Q: The target is the hydrolase TatD from Actinomycetes: MSPFPDPLPPLDCHAHIAPDVTPAQIDALHPAVVFAVTRTPAEAHHTCRRRDPRLVWGSGIHPGVPEALDSFDLQQFRATLRHSCLIGEVGLDRRGSLERQRTVLAQILKAAREQPVLLSLHSTGRTGALLDLLTDQPHPGMILHWFLGSPTERQQAIDLGAYFSVNAAMPDDILTSLPATRLLPETDFPASRRTTGASRPGDISRLEQRLAQLHGMTPEHVRRRFWQNLRELTTRTHVLDRLPEAVADWALEA

The starting minibinder is: MKENLIAHLKIAIAVLDIVEKNPDSFESSSIGQYLAKRARRIIASGGKSPLSPQERLNKEIRLLAKVIDDPEVLKKAEELLDKVEKIIKSR

Here is the predicted structure of the unmutated complex.
Amino acid sequence: MSPFPDPLPPLDCHAHIAPDVTPAQIDALHPAVVFAVTRTPAEAHHTCRRRDPRLVWGSGIHPGVPEALDSFDLQQFRATLRHSCLIGEVGLDRRGSLERQRTVLAQILKAAREQPVLLSLHSTGRTGALLDLLTDQPHPGMILHWFLGSPTERQQAIDLGAYFSVNAAMPDDILTSLPATRLLPETDFPASRRTTGASRPGDISRLEQRLAQLHGMTPEHVRRRFWQNLRELTTRTHVLDRLPEAVADWALEA
Amino acid sequence: MKENLIAHLKIAIAVLDIVEKNPDSFESSSIGQYLAKRARRIIASGGKSPLSPQERLNKEIRLLAKVIDDPEVLKKAEELLDKVEKIIKSR
Repeated sequence: MSPFPDPLPPLDCHAHIAPDVTPAQIDALHPAVVFAVTRTPAEAHHTCRRRDPRLVWGSGIHPGVPEALDSFDLQQFRATLRHSCLIGEVGLDRRGSLERQRTVLAQILKAAREQPVLLSLHSTGRTGALLDLLTDQPHPGMILHWFLGSPTERQQAIDLGAYFSVNAAMPDDILTSLPATRLLPETDFPASRRTTGASRPGDISRLEQRLAQLHGMTPEHVRRRFWQNLRELTTRTHVLDRLPEAVADWALEA
Repeated sequence: MKENLIAHLKIAIAVLDIVEKNPDSFESSSIGQYLAKRARRIIASGGKSPLSPQERLNKEIRLLAKVIDDPEVLKKAEELLDKVEKIIKSR
């Protein structure tokens, strides 16, 4: 007597949700699972102890936000990682000092090795510099968020073992160039809603339909593959027991 | 209510026994570690669960079938959980 499992929920591995989100607002995202990245130490502090069954909150230091870089403190950042298994959003951005961004990211990468975590990595305008840092300090939990690197840079990231969170705004040539087993879905909501058509965090249906067409399969197979990819990533990083139980169980059942 | 708690404890203890006796039979050691930690949390809580005992049992059987590499270990795990099911239903 074994009933069929529930359908796999939509997965969104990079979206922005207000740190003070209410239960009613979270209910409106149902049934989606969302990796909710933050931008500043204050946001990360507010969210790291939250226990939302379908959200994975990130501890972020957005490289394009000067306040985040200015207020970065390594010990405070480490403290959030006792509670959060996601480092995100962090990385390099063409806005601001590359040297400062490099210094902060190098310290974050050292902290990332101290416990199981995933990383959601920003690279706008500095993809080469990001890959140089990641080559020096590799991590099994790297997810390159909305990565628009050159063909050579994409191959370099693949060789480093990176995963890629991709959205419906990305060009076909990038989407088809990345291994299907390294893809995770995202919206980057709300900043991306005009270009992706996503109406809320977790609204990945356009991406799933587009990848279904590009890969010659159904949207349901695309979703199952995203969850299988997440299983591999969370297994090799030892993150499974840091996820909300339902999320870990869905990954294992995929 | 108390019967549900006891049922969840029996299921969790069985899962923990399977994992601890067969650490090399899983696709990855991190999966075994996860399942053991989850079982221990249920035991430490006294069997609290949002699921019914039958729902929990069915979930454990599905998960174990997905993650155990060794067919002999899987067969023994299914036999153990079938025994637990009979006990839960017999009261």

A: Every structure and binding outcome here is predicted by modelling, not measured.

Q: The first candidate combines K37R, R41S and R62N. In binder helix 2, Lys37 forms a salt bridge with target Asp241 and Arg41 grazes target Glu245. In helix 3, Arg62 rests on target Pro5 and pairs with target Glu253. Can this candidate out-bind the parent sequence?

A: No, it is predicted to fall short. Arg37 keeps the salt bridge, but Ser41 makes no lasting contact, Asn62 only brushes Pro5, and binder Tyr34 loses touch with Asp241. Removing positive charge beside an acidic surface may be the cause, though no single edit can be blamed.

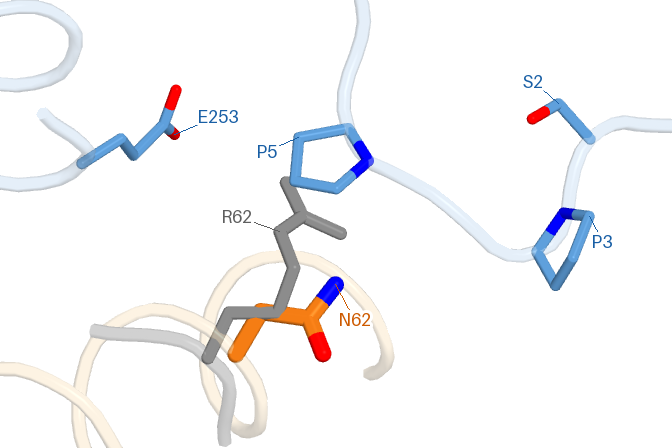
R62N near target Pro5 and Glu253, with the old side chain gray, the new one orange and target residues blue. The close-ups each come from a single predicted structure, whose polar contacts are dashed; the text counts only contacts that most of the models share.

Q: Binder Asn58, in helix 3, only skims target Met1. If the N58V candidate were made, would it lose grip on the target?

A: Yes, its predicted grip loosens sharply, and no reliable bound arrangement emerges. So faint a contact hardly explains that, although valine's branched side chain may suit this part of the helix poorly.

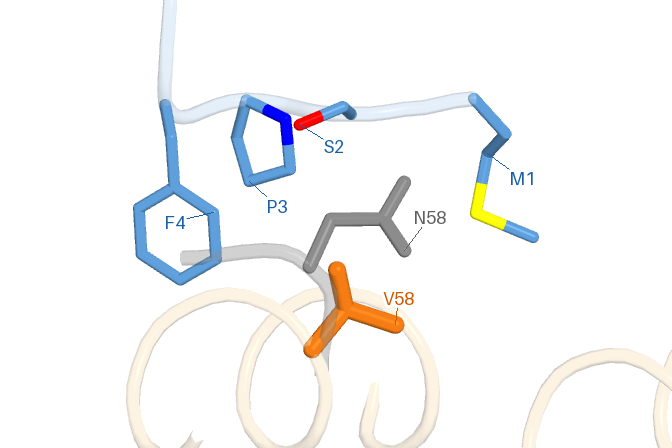
N58V beside target Met1, Ser2, Pro3 and Phe4.

Q: In binder helix 2, Ser30 hydrogen-bonds to the backbone of target Thr235 and touches target His238, while Ile31 lies against target Thr235 and Leu252. Will S30T and I31K, plus N58K near target Met1, let the binder engage more strongly?

A: No, far less strongly by prediction, with no dependable placement on the target. Burying a charged lysine where isoleucine meets Leu252 is a plausible cause, but the edits are not separated.

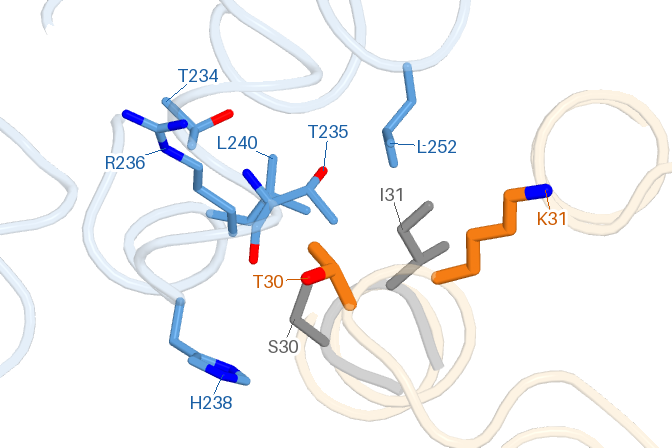
S30T and I31K laid onto the parent sequence's pose, near target Thr235, His238, Leu240 and Leu252.

Q: Binder Leu63, in helix 3, sits against target Asp249, Leu252 and Glu253. With L63I, is binding tightened or loosened?

A: Tightened, according to the prediction, so L63I joins the parent sequence. Ile63 touches the same residues, and binder Arg56 gains a salt bridge to Asp249. Isoleucine offers the same hydrophobic bulk in a different shape, which may fit this target helix better.

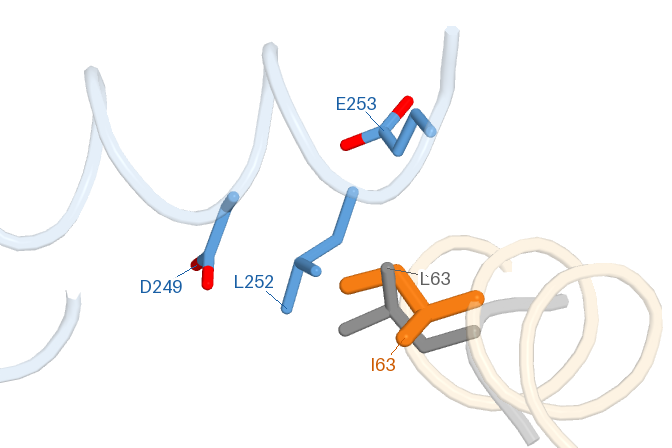
L63I against target Asp249, Leu252 and Glu253.

Q: Binder Asp69 lies in a loop and has no lasting target contact. How does D69N affect recognition of the target?

A: Predicted recognition suffers badly, and the binder's position becomes uncertain. Interface contacts do not explain this. The aspartate's charge might help organise the binder's own loop.

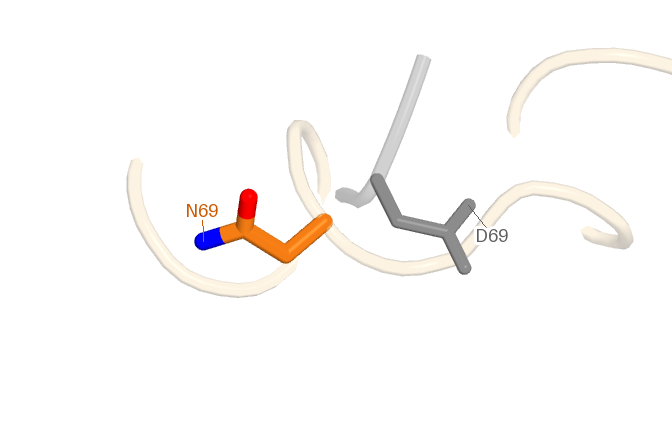
D69N, with no target residue close enough to be drawn.

Q: The next candidate carries S28D, I31T and I63V. Binder Ser28, in a loop, grazes target Thr235. Binder Ile31 rests on target Thr235 and Leu252, and binder Ile63 on target Asp249, Leu252 and Glu253. Can it out-bind the parent sequence?

A: No, it is predicted to fall far short. Asp28 settles against Thr235, but Thr31 only skims target Thr235, Leu240 and Leu252. Val63 keeps Leu252 and Glu253 yet no longer reaches Asp249, and binder Lys59 loses its contact and salt bridge with that aspartate. Shrinking both side chains around Leu252 probably weakens the hydrophobic packing, though the added negative charge could also contribute.

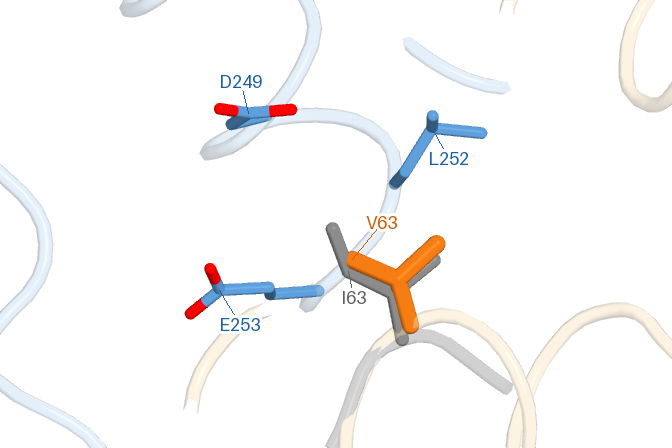
I63V beside target Asp249, Leu252 and Glu253.

Q: Binder Arg38, in helix 2, leans on target Glu245 and forms a salt bridge with target Asp249. If the R38N candidate were made, would it lose grip?

A: Yes, its computed grip is far looser, without a trustworthy bound structure. Asparagine is short and neutral, so it probably lacks both the reach and the charge for this acidic patch.

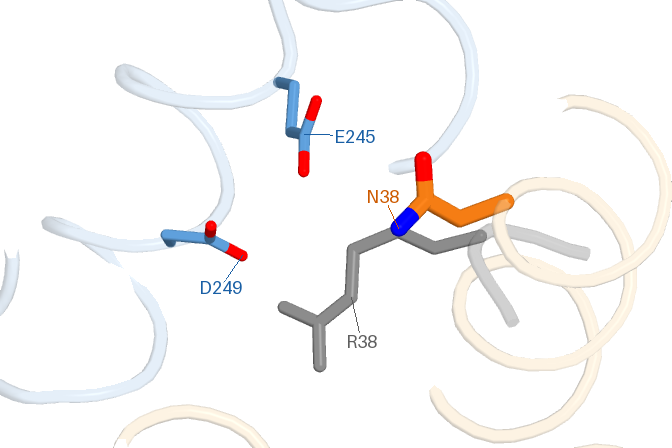
R38N near target Glu245 and Asp249.

Q: Now take S30L, Y34N and I63K. Binder Ser30 meets target Thr235 and His238, and binder Ile63 meets target Asp249, Leu252 and Glu253. Binder Tyr34, in helix 2, covers target Leu240, Asp241, Ala248 and Leu252, hydrogen-bonding to Asp249 and the Glu245 backbone. Will this candidate engage the target more strongly?

A: No, it is expected to engage much less strongly, and no convincing complex forms. Losing the aromatic ring and putting a charge beside Leu252 could each spoil the hydrophobic centre, while leucine lacks serine's hydrogen-bonding hydroxyl. Their individual shares are unknown.

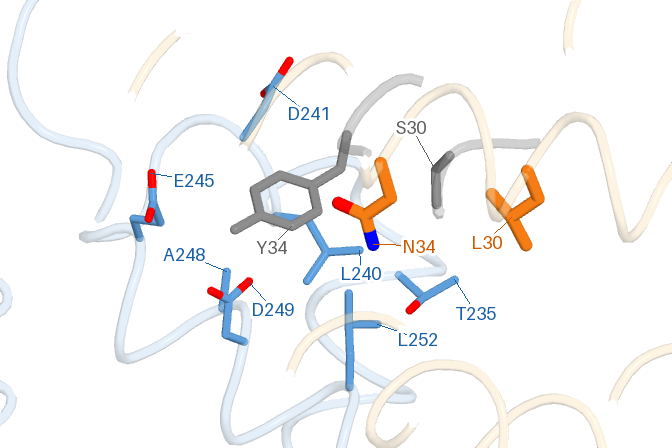
Y34N and S30L laid onto the parent sequence's pose, near target Thr235, Leu240, Asp241, Ala248, Asp249 and Leu252.

Q: Binder Ile63 lies across target Asp249, Leu252 and Glu253. With I63A alone, is binding tightened or loosened?

A: Greatly loosened, by the look of the prediction, and the binder finds no clear seat on the target. Alanine's methyl group probably leaves a gap beside Leu252. Since alanine generally suits helices, the missing bulk is the likelier problem.

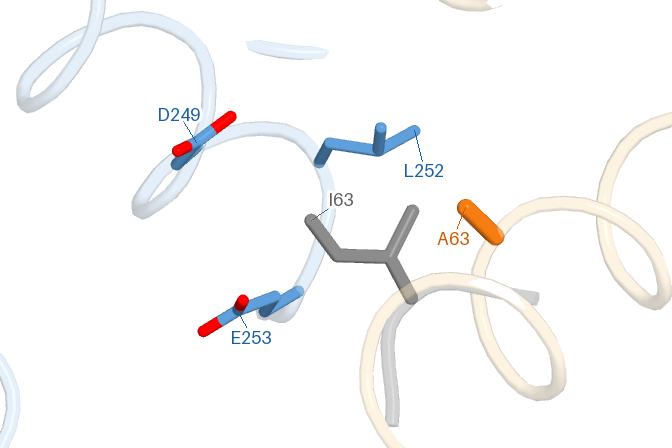
I63A facing target Asp249, Leu252 and Glu253.

Q: Binder Ala7, in helix 1, makes no persistent contact with the target. What does A7P do to recognition?

A: Predicted recognition looks essentially the same, so the parent sequence keeps Ala7. Pro7 also stays off the target, although binder Arg56 loses its salt bridge with target Asp249. Proline often disrupts helices, but here it may be too far from the interface to matter much for binding.

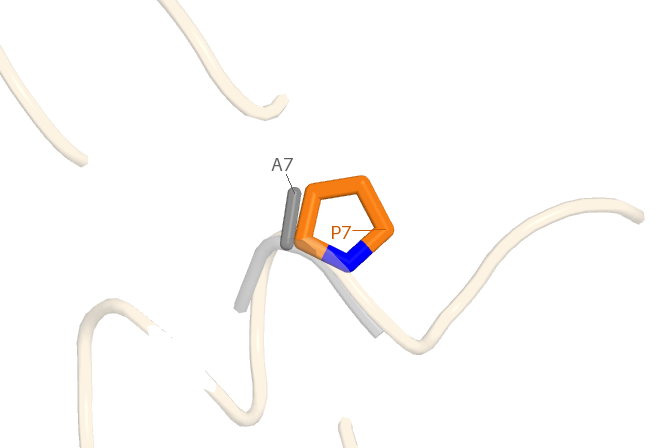
A7P, with no target residue near enough to appear.

Q: Binder Gln54 and Glu60 in helix 3 and Glu78 in helix 4 have no regular partner on the target. Can a candidate with Q54K, E60M and E78K out-bind the parent sequence?

A: No, the prediction is a tie, and the edits are not kept. None of the new side chains holds on to the target. Elsewhere, binder Arg41 replaces Lys37 as the partner of target Asp241, binder Tyr34 and Lys59 lose their polar links to target Asp249, and binder Glu27 comes close to the like-charged target Glu232. Extra positive charge seems to bring little when it meets no target acid directly.

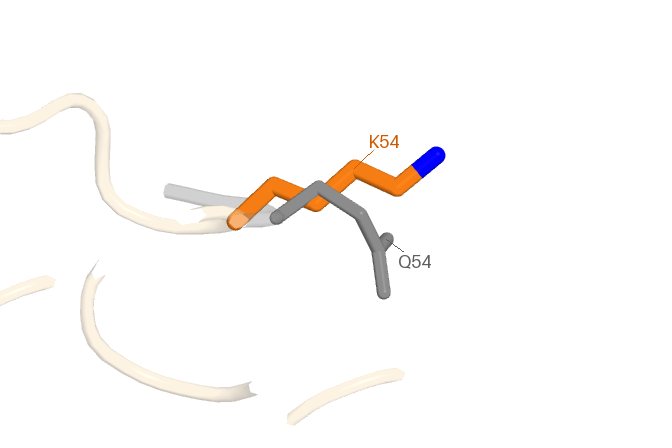
Q54K, with no target residue within drawing range.

Q: Binder Arg91, in the loop that ends the chain, has no stable target contact. Would the R91A candidate lose grip?

A: No, its modelled grip stays about the same, and the parent sequence is unchanged. Ala91 likewise stays clear of the target, which suggests that this side chain plays little part in binding.

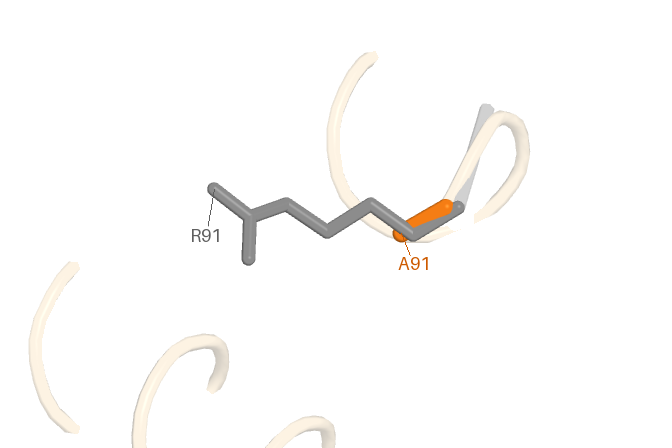
R91A, with no target residue nearby to show.

Q: Binder Ser30 hydrogen-bonds to the backbone of target Thr235 and touches target His238. Binder Ser49, in a loop, has no lasting contact, and binder Ile63 meets target Asp249, Leu252 and Glu253. Will S30P, S49G and I63L let the binder engage more strongly?

A: No, far less strongly in the prediction. Pro30 rests on Thr235 without the hydrogen bond, Gly49 stays off the target, and Leu63 touches only Leu252 and Glu253. Binder Glu27 loses a salt bridge with target Arg231, binder Ile31 slips off Thr235, and binder Tyr34 loses its hydrogen bond to Asp249. Returning to leucine undoes an earlier gain, and proline cannot donate a hydrogen bond, so both may contribute, as might a more flexible loop.

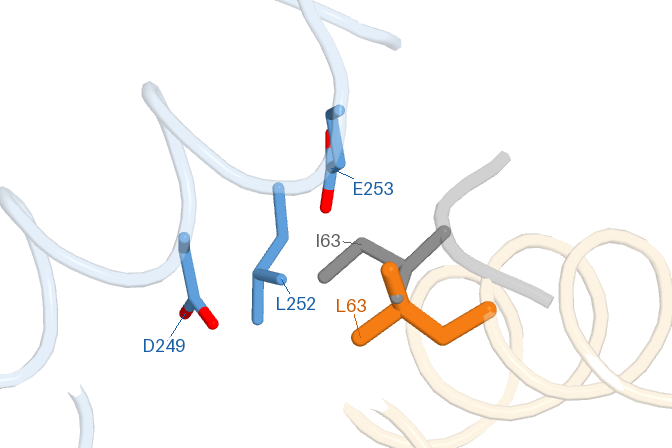
I63L next to target Asp249, Leu252 and Glu253.

Q: Binder Asn4 and Ile13 in helix 1, like Ser49 in its loop, make no sustained target contact. With N4D, I13R and S49H, is binding tightened or loosened?

A: Tightened, as modelled, and all three edits enter the parent sequence. His49 hydrogen-bonds to target Glu245, while Asp4 and Arg13 remain off the target and binder Lys59 loses its salt bridge with target Asp249. Histidine reaches farther than serine, so the new bond is a plausible reason, but its effect cannot be separated from that of the helix 1 edits.

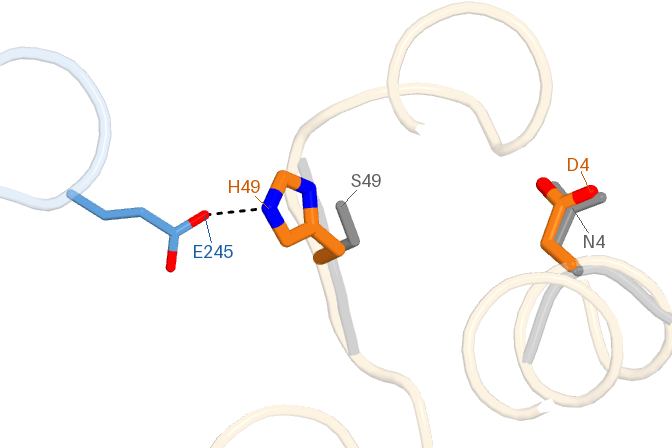
S49H and N4D, shown with target Glu245.

Q: Which candidate is best overall?

A: The one carrying N4D, I13R, S49H and L63I. It is predicted to bind far better than the starting minibinder, with a confidently modelled interface. Its sequence is: MKEDLIAHLKIARAVLDIVEKNPDSFESSSIGQYLAKRARRIIASGGKHPLSPQERLNKEIRILAKVIDDPEVLKKAEELLDKVEKIIKSR

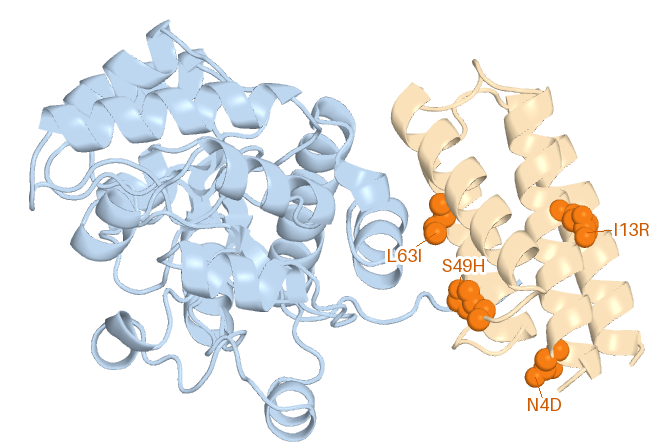
The whole final complex, with the target pale blue, the binder pale orange and the side chains that differ from the start as orange spheres.

Q: What does this target want from a binder?

A: The predictions favor a hydrophobic centre around target Leu252, formed by binder Ile31, Tyr34, Ile63 and Val67. Position 63 has the clearest evidence: isoleucine does better than leucine, and alanine does far worse. Tyr34 adds a hydrogen bond to target Asp249, and binder Ser30 one to the backbone of target Thr235, though the case for keeping these two and Ile31 rests on combined edits.

Around that centre, they favor long, positive side chains that reach the target's acids. Binder Arg38 pairs with target Asp249, Lys37 with target Asp241, Arg41 with target Glu245, and Lys59 and Arg62 with target Glu253. A hydrogen-bond donor such as histidine at binder position 49 may help too.

They argue against shrinking the central side chains, making them polar or charged, or removing the arginines that face the acids. Binder Asn58 and Asp69 also look worth keeping despite having little or no target contact, while adding positive charge away from the interface brings no clear predicted gain by itself.